Engineer: The surface this nanobody covers is a patch of loops, bordered by helices and a strand, on a thioredoxin family protein from Mycoplasma sp. Ms02.

The target sequence is: MIKEANEINVDVELSTGRKVLVFYANWCGNCNMYKPVLEEYSAKSGVDVIRANIDTEKELVKQFEVQSIPATFIFENGRRVKNFLGYKPLSELETLNPVEACDICNLAIECYCKQC

The starting nanobody is: QVQLQESGGGLVQAGGSLRLSCAASGNISSIERMGWYRQAPGKERELVAGINDDGTPHYADSVKGRFTISRDNAKNTVYLQMNSLKPEDTAVYYCAVFRLVDKDFFILKRYWGQGTQVTVSS

This is the structural model for those sequences.
Amino acid sequence: MIKEANEINVDVELSTGRKVLVFYANWCGNCNMYKPVLEEYSAKSGVDVIRANIDTEKELVKQFEVQSIPATFIFENGRRVKNFLGYKPLSELETLNPVEACDICNLAIECYCKQC
Amino acid sequence: QVQLQESGGGLVQAGGSLRLSCAASGNISSIERMGWYRQAPGKERELVAGINDDGTPHYADSVKGRFTISRDNAKNTVYLQMNSLKPEDTAVYYCAVFRLVDKDFFILKRYWGQGTQVTVSS
């Protein structure tokens, strides 16, 4: 499911499970073409996608130091585990699974800090 | 690297006009969007107007009908014609450009100018 971020909801939305935060702008053509790809990814994977508009969510832009769009941040249980810039086709989005690479660790935070 | 040079700011009476200019230089290939943001004292920087490379403009509601954005692609220069100025338009105006820095992944990077002061007296 795709949701729009704001300063009120973002911490709750990112706090559990795998979440994908994507920064965009309404005037960005490539970002607009990216939205249906992200919708399909979310529908197929069950992963929530949260979008943040860089022209309205200025505190989030500052917090994540966003200088380029689209910019993507992947969270596991409230922890940022990966980020990248630009468009990714659906086939690449479906292969983004850093938590599965850390099957040895039952605590996501310690898994990423100790193994990765 | 993109360098941005703003000009045209200053002091003007309420109801007056100013024209801002911003010239981009350096690595200016693939500038997809140019625009103006402003920051009043004690406030966050906000979008005023932007214009894509195809000439499509976008305006903040507070300036629609009073401000006009345009760009000269040959000069890589964006202009903001500001008419019917009000004291609440007083701010530092920042030029911004978005350059396509990666065509395979469609990455747009934002570059900022140094800002030019606009002061509207009542």
């Amino acid at each position: 499911m795709i949701k729009e971020a704001n300063e009120i909801n973002v911490d709750v939305e990112l706090s559990t499970g795998r979440k994908v935060l994507v920064f965009y702008a309404n005037w960005c053509g490539n970002c607009n073409m990216y939205k249906p790809v992200l919708e399909e990814y979310s529908a197929k994977s069950g992963v929530d996608v949260i979008r943040a508009n860089i022209d309205t969510e200025k505190e989030l832009v500052k917090q994540f130091e966003v200088q380029s769009i689209p910019a993507t941040f992947i969270f596991e249980n409230g922890r940022r585990v990966k980020n990248f810039l630009g468009y990714k086709p659906l086939s690449e989005l479906e292969t983004l699974n850093p938590v599965e690479a850390c099957d040895i660790c039952n605590l996501a935070i310690e898994c990423y800090c100790k193994q990765c | 690297q993109v360098q941005l040079q703003e000009s045209g700011g200053g002091l003007v009476q309420a109801g007056g006009s100013l024209r801002l200019s911003c010239a981009a230089s350096g690595n200016i290939s693939s500038i997809e969007r140019m625009g103006w943001y402003r920051q009043a004292p004690g406030k966050e920087r906000e979008l005023v107007a932007g214009i894509n490379d195809d000439g499509t403009p976008h305006y903040a509601d507070s300036v629609k009908g009073r401000f006009t954005i345009s760009r000269d692609n040959a000069k890589n220069t964006v202009y903001l014609q500001m008419n019917s100025l009000k004291p609440e338009d007083t701010a530092v105006y920042y030029c911004a450009v978005f350059r396509l820095v990666d065509k395979d992944f469609f990455i747009l990077k934002r570059y900022w100018g140094q800002g030019t002061q606009v002061t509207v007296s009542s």

How do they meet?

Analyst: Every structure and change in binding here is predicted, and none is measured. Numbering is sequential along each chain, with no antibody scheme. The binder's CDR3 runs along the target, with backbone hydrogen bonds from F105, L108 and R110 to target Y87, I69 and Q67, respectively. Binder R33, N52 and F98 gather around target W27, and the framework reaches target D55.

Engineer: Each design modifies the current lead, initially this nanobody. What does E32→D do in CDR1?

Analyst: Predicted binding is far weaker, and the binder has no reliable placement. E32 has no steady contact with the target, so the contacts don't explain why shortening this acidic side chain matters.

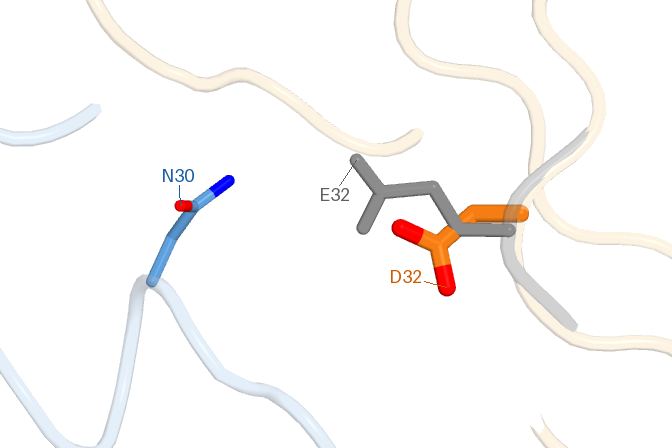
Binder E32→D with target N30; close-ups show old side chains in gray, new ones in orange and target residues in blue. Dashes in these pictures mark polar contacts in a single prediction; the text follows the consensus of the predictions, so the two can differ.

Engineer: What about F105→L with I107→P, in CDR3?

Analyst: The pair is strongly disfavored by the calculation, and the binding position becomes uncertain. F105 bonds to target Y87, while I107 rests against target L85 and G86. Proline restricts the backbone and may distort this stretch, though either replacement could be responsible.

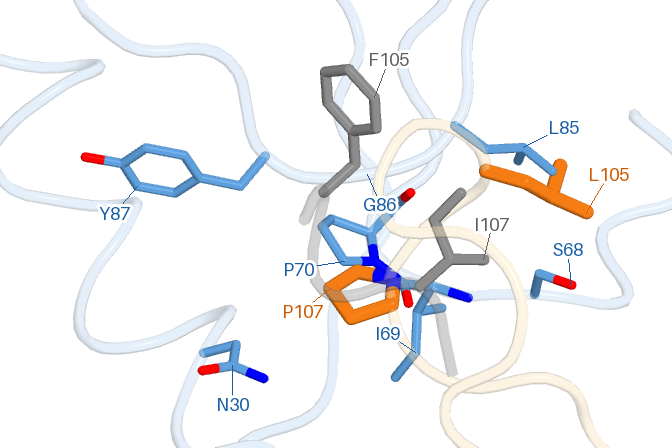
F105→L and I107→P, laid onto the earlier design's pose, with target L85, G86 and Y87.

Engineer: And F98→W with K109→R, also in CDR3?

Analyst: Predicted binding is stronger, making this the current lead. W98 keeps phenylalanine's contacts with target W27 and I54 and adds S68 and I69. Arginine, like lysine, only grazes target Q67 and S68, and binder Y37 loses its hydrogen bond to target D55. The larger ring plausibly fills the space better, but its effect isn't isolated.

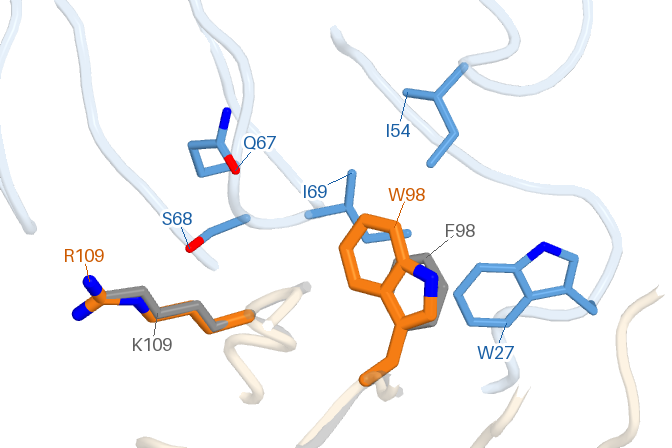
F98→W and K109→R with target W27, I54, Q67, S68 and I69.

Engineer: How does I107→L fare with R109→N?

Analyst: The predicted effect is strongly negative. Leucine keeps contact with target L85 but trades G86 for S68. N109 gains a hydrogen bond to target S68, and binder R110 gains one to the backbone of target V66. Those bonds evidently don't rescue the pair.

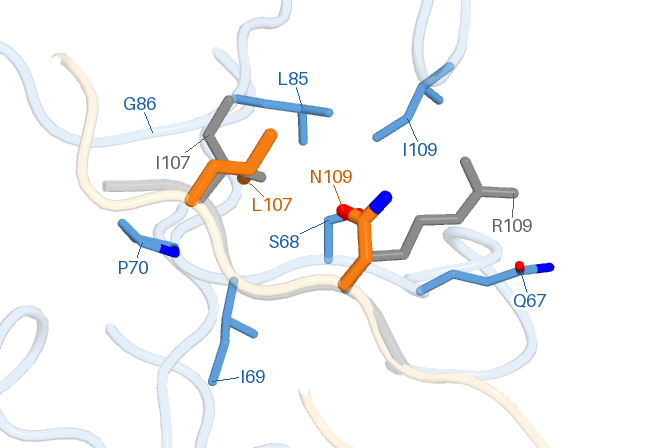
I107→L and R109→N with target Q67, S68, L85 and G86.

Engineer: What follows from F105→W with R110→H?

Analyst: This design is computed to be highly unfavorable, with no dependable docking arrangement. The original CDR3 residues make backbone bonds to target Y87 and Q67. Tryptophan and histidine could make those too, so the trouble may lie in accommodating one of the new rings.

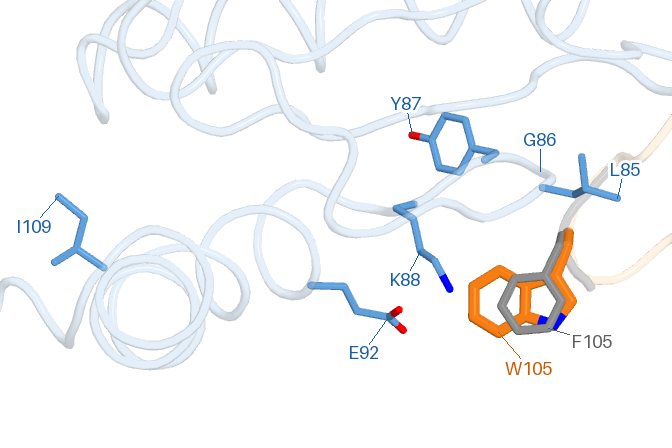
F105→W with target G86, Y87, K88 and E92.

Engineer: What does R109→N do alone?

Analyst: Predicted binding is essentially unchanged, so the current lead stays. The new bonds to target S68 and V66 reappear, perhaps only repaying the cost of displacing water. This points to I107→L as the damaging part of the earlier pair, and suggests that isoleucine's shape matters beside target L85 and G86.

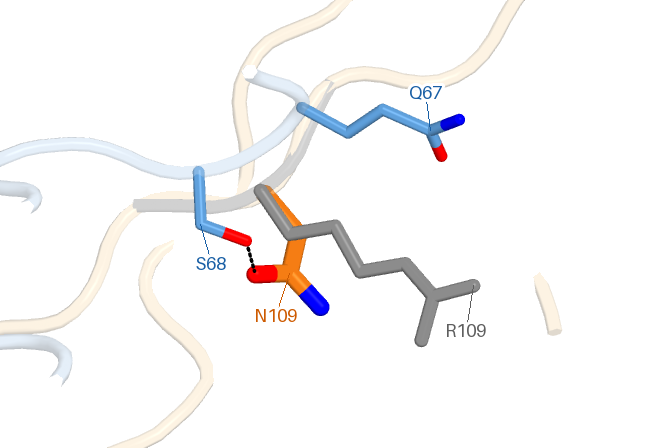
R109→N with target Q67 and S68.

Engineer: How about N52→D in CDR2, with I107→T?

Analyst: Predicted binding is much weaker, and the complex is no longer clearly defined. N52 hydrogen-bonds to the backbone of target W27, and aspartate lacks its side-chain donor. Threonine branches like isoleucine but offers target L85 and G86 less nonpolar surface. Either could hurt.

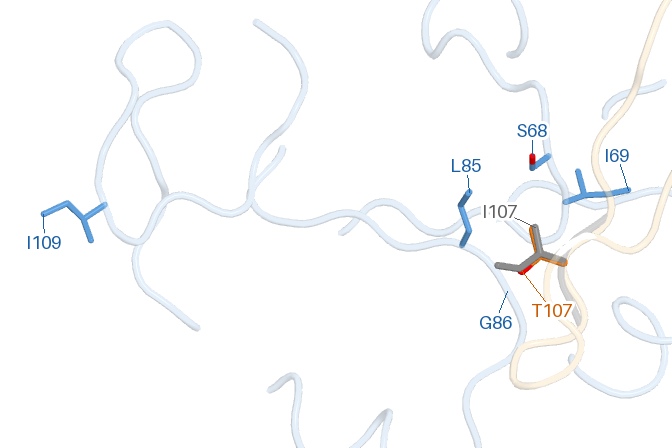
I107→T with target S68, I69, L85 and G86.

Engineer: And F106→L, within CDR3?

Analyst: The predicted effect is about neutral, and the replacement isn't kept. Leucine lies against target N30 and Y87 just as phenylalanine does, so an aromatic ring seems unnecessary here.

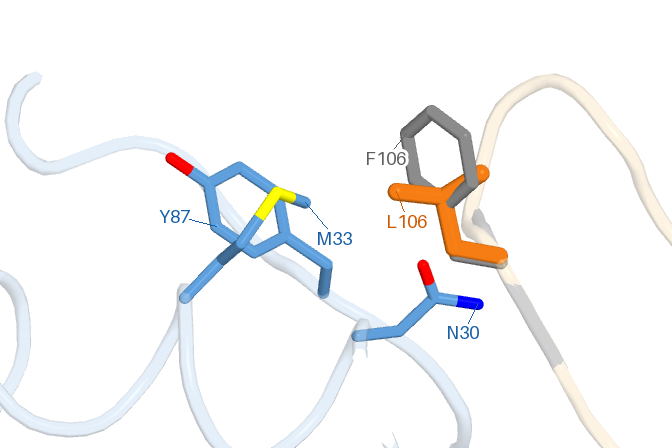
F106→L with target N30, M33 and Y87.

Engineer: What happens with D104→R and F106→G in that loop?

Analyst: The design is favored by the calculation and becomes the current lead. Neither residue at 104 holds a steady contact. Glycine gives up the packing against target N30 and Y87, merely brushing N30, I69 and P70, while framework E46 gains a salt bridge to target K58. Backbone freedom or the charge reversal might help, but the local contacts don't explain the gain.

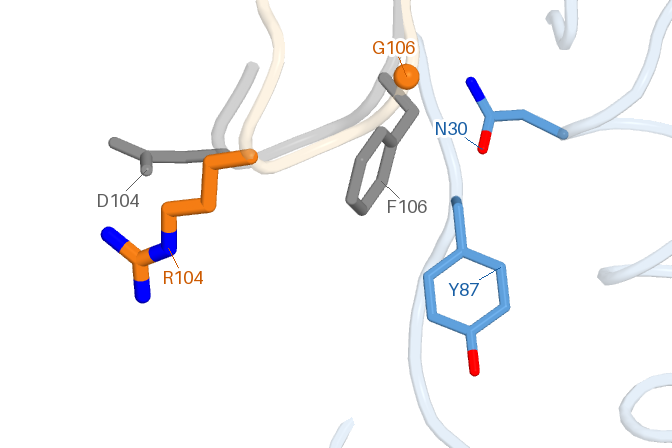
D104→R and F106→G with target N30 and Y87.

Engineer: What comes of N52→F with R109→Q?

Analyst: The predicted effect is sharply negative, leaving the binder's position unresolved. In the current lead, N52 only skims target W27, and R109 does the same at target Q67 and S68. A rigid ring might crowd the space by W27, but the replacements can't be separated.

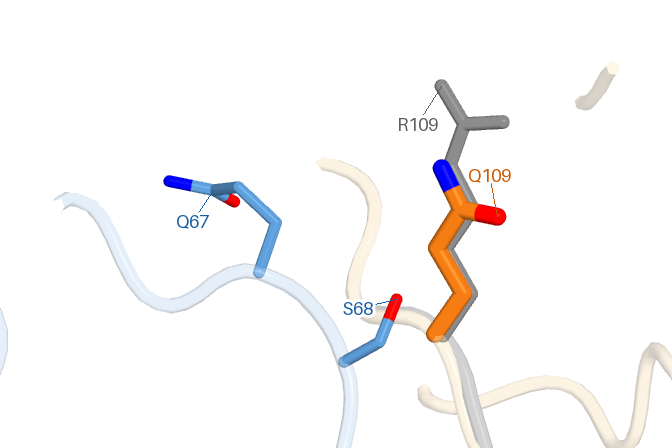
R109→Q with target Q67 and S68.

Engineer: How do F105→M and G106→D compare?

Analyst: Together they are heavily disfavored by the calculation. Methionine keeps the backbone bond to target Y87 but loses the contact F105 makes here with target G86. Aspartate presses against target N30, which glycine hardly reaches. Losing the ring or partly burying a charge could account for it.

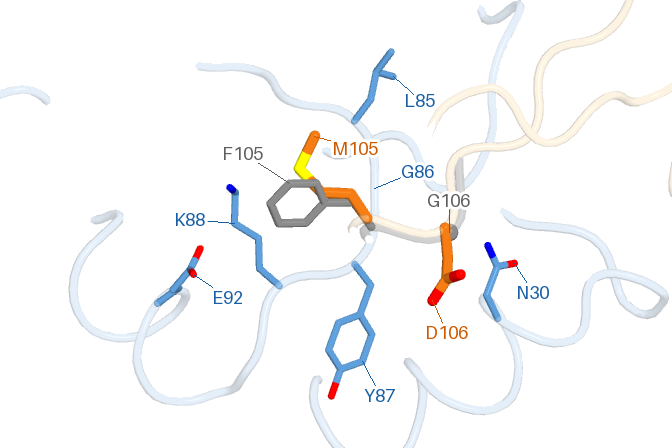
F105→M and G106→D with target N30, G86 and Y87.

Engineer: And W98→G with L108→I, both in CDR3?

Analyst: Predicted binding is far weaker, with no trustworthy model of the complex. Glycine removes the ring that spans target W27, I54, S68 and I69, probably leaving a cavity. Isoleucine moves a branch closer to the backbone, where L108 fits against target W27 and C28 and bonds to I69. That may add to the damage.

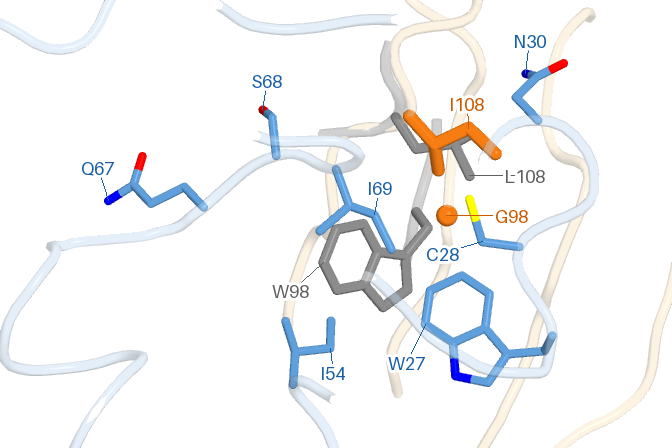
W98→G and L108→I with target W27, C28, I54, S68 and I69.

Engineer: What about L108→F with R109→Q?

Analyst: The pair is computed to be unfavorable. F108 keeps leucine's contacts with target W27, C28 and I69. Glutamine adds hydrogen bonds to target S68 and the Q67 backbone, and binder W98 reaches Q67 too. These contacts don't account for the loss, though the larger residue at 108 might fit less comfortably.

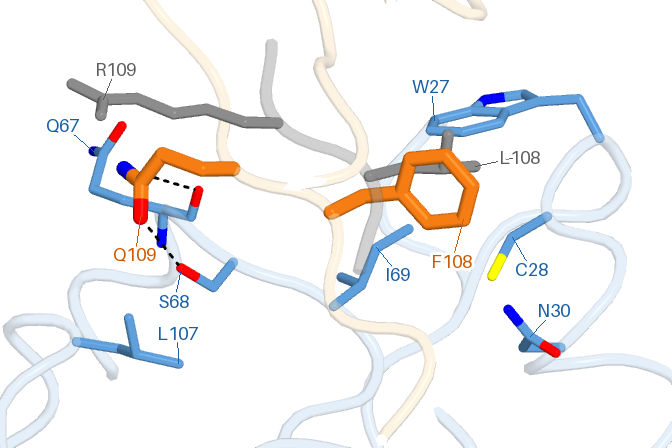
L108→F and R109→Q with target W27, C28, Q67, S68 and I69.

Engineer: What does R109→T do?

Analyst: The predicted effect is positive, and the current lead now carries T109. Threonine hydrogen-bonds to target S68, which arginine scarcely contacts. Asparagine bonds there too without a gain, so the bond alone isn't the explanation. Threonine's short, branched side chain may also steady an extended backbone.

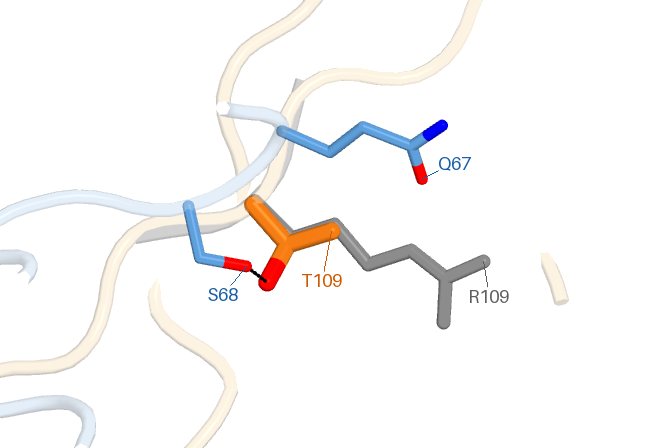
R109→T with target Q67 and S68.

Engineer: How does R33→K in CDR1 fare with N52→D?

Analyst: It is computed to be very unfavorable. Lysine still lies against target W27, and aspartate stays at that residue's fringe. Binder W98 gains target Q67, but binder L108 loses W27. Both designs containing D52 do badly, which hints that negative charge is unwelcome there, although neither tests it alone.

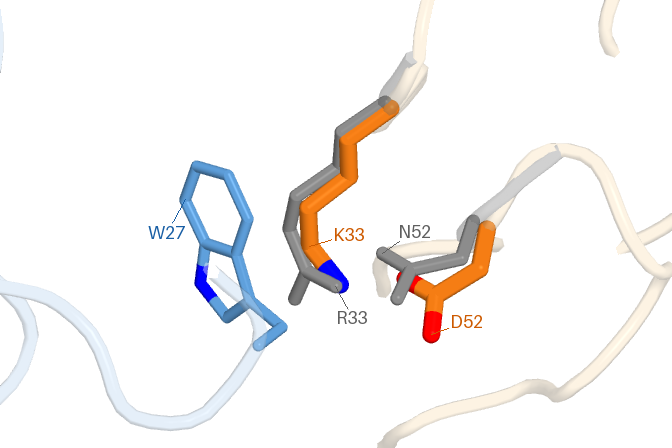
R33→K and N52→D with target W27.

Engineer: And F105→P with L108→F?

Analyst: Predicted binding is weaker. Proline keeps the backbone bond to target Y87 and nestles against G86 and Y87. F108 still bonds to target I69 but loses the packing leucine now has against it. Elsewhere, binder E32 meets target W27, binder R33 forms a salt bridge with target D55, and binder W98 reaches target Q67. The poorer fit at I69 may outweigh these gains, though proline could share the blame.

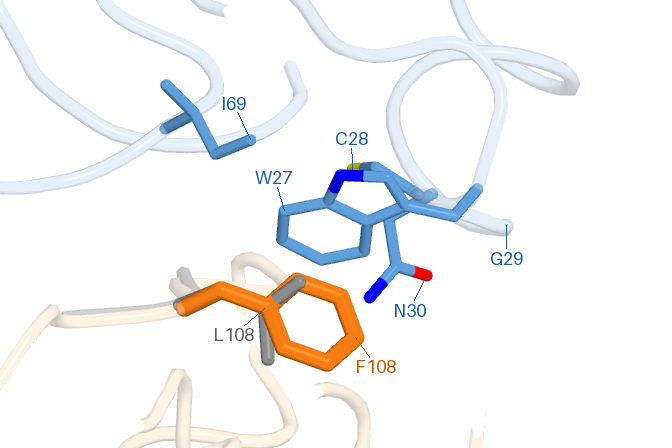
L108→F with target W27, C28 and I69.

Engineer: What is the result of R33→H with N52→L?

Analyst: This design is computed to be favorable and takes over as the current lead. Histidine keeps arginine's contact with target W27, and leucine sits firmly against that residue where asparagine only skims it. Binder H58 in CDR2 joins them, and binder W98 reaches target Q67. Enclosing the tryptophan with rings and a nonpolar side chain plausibly helps, with the credit belonging to the pair.

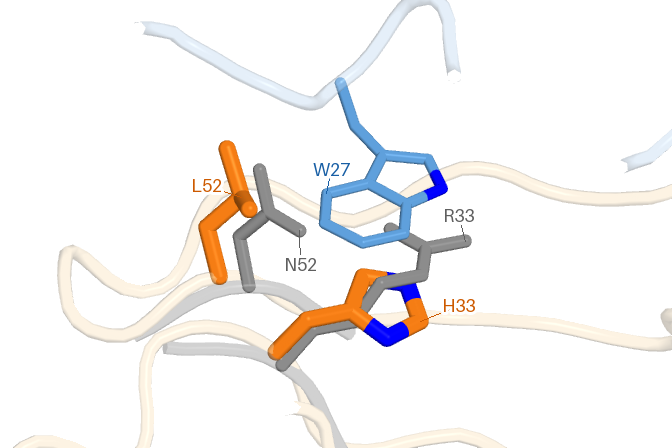
R33→H and N52→L with target W27.

Engineer: What about F105→Y with G106→S?

Analyst: The calculation neither favors nor disfavors it, so the current lead stands. Tyrosine keeps the backbone bond to target Y87, lies against G86 and K88, and hydrogen-bonds to E92. Serine contacts and hydrogen-bonds to target N30. Water may satisfy these polar groups about as well as the new partners do.

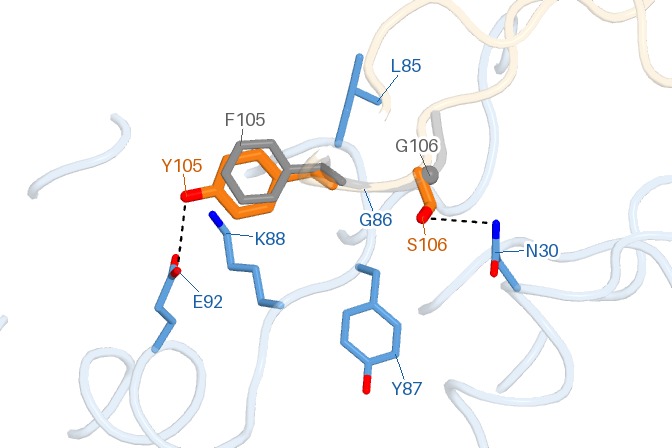
F105→Y and G106→S with target N30, G86, Y87, K88 and E92.

Engineer: And H58→D with W98→Y?

Analyst: The predicted effect is negative. Aspartate gives up histidine's contact with target W27. Tyrosine keeps target W27 and I54 but no longer reaches Q67, S68 or I69. Binder R110 gains a bond to the target V66 backbone, while framework E44 loses a salt bridge to target K62. Thinner packing is a likely cause, and both replacements contribute to that thinning.

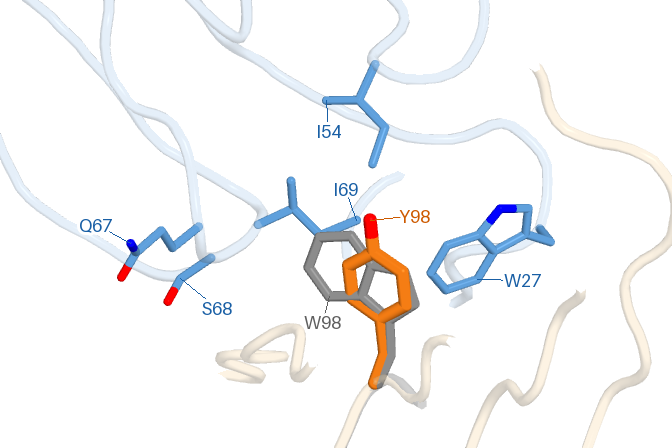
W98→Y with target W27, I54, Q67, S68 and I69.

Engineer: Which design comes out best overall?

Analyst: The one carrying R33→H, N52→L, F98→W, D104→R, F106→G and K109→T. Its predicted binding is far stronger than the starting nanobody's, and its interface is modelled with confidence.

Its sequence is: QVQLQESGGGLVQAGGSLRLSCAASGNISSIEHMGWYRQAPGKERELVAGILDDGTPHYADSVKGRFTISRDNAKNTVYLQMNSLKPEDTAVYYCAVWRLVDKRFGILTRYWGQGTQVTVSS

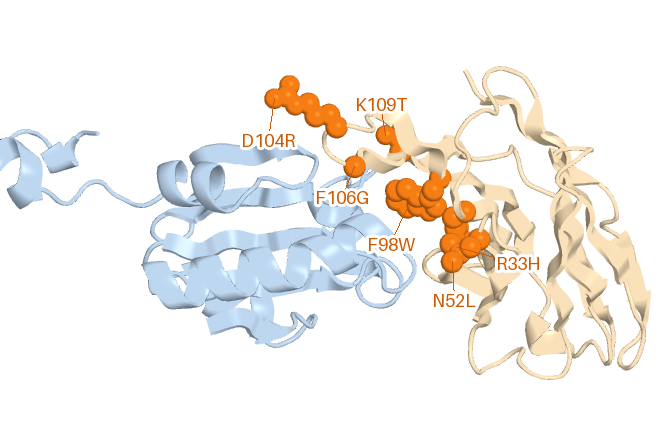
The whole final complex, with the target pale blue, the binder pale orange and side chains that differ from the start as orange spheres.

Engineer: So what does this target want from a binder?

Analyst: The predictions favor close packing around target W27, supplied by the rings of binder H33, H58 and W98 and the nonpolar L52 and L108. The broad W98 also spans target I54 and Q67 through I69.

They also favor a CDR3 whose backbone bonds to target Y87, I69 and Q67 through binder F105, L108 and R110. Along it, I107 supplies the preferred nonpolar shape beside target L85 and G86, and T109 offers a compact polar partner for target S68. Binder 105 accepts phenylalanine or, alongside S106, tyrosine, and 106 needs no large side chain. At the edge, binder R104 bonds through its backbone to target Y87, and framework L47 and E44 meet target D55 and K62.

The predictions argue against shortening binder E32 or replacing I107. Designs that shrink W98, replace L108, or put aspartate at binder 52, 58 or 106 also fare worse, though that evidence comes from paired replacements. Extra hydrogen bonds alone are no dependable route to stronger predicted binding.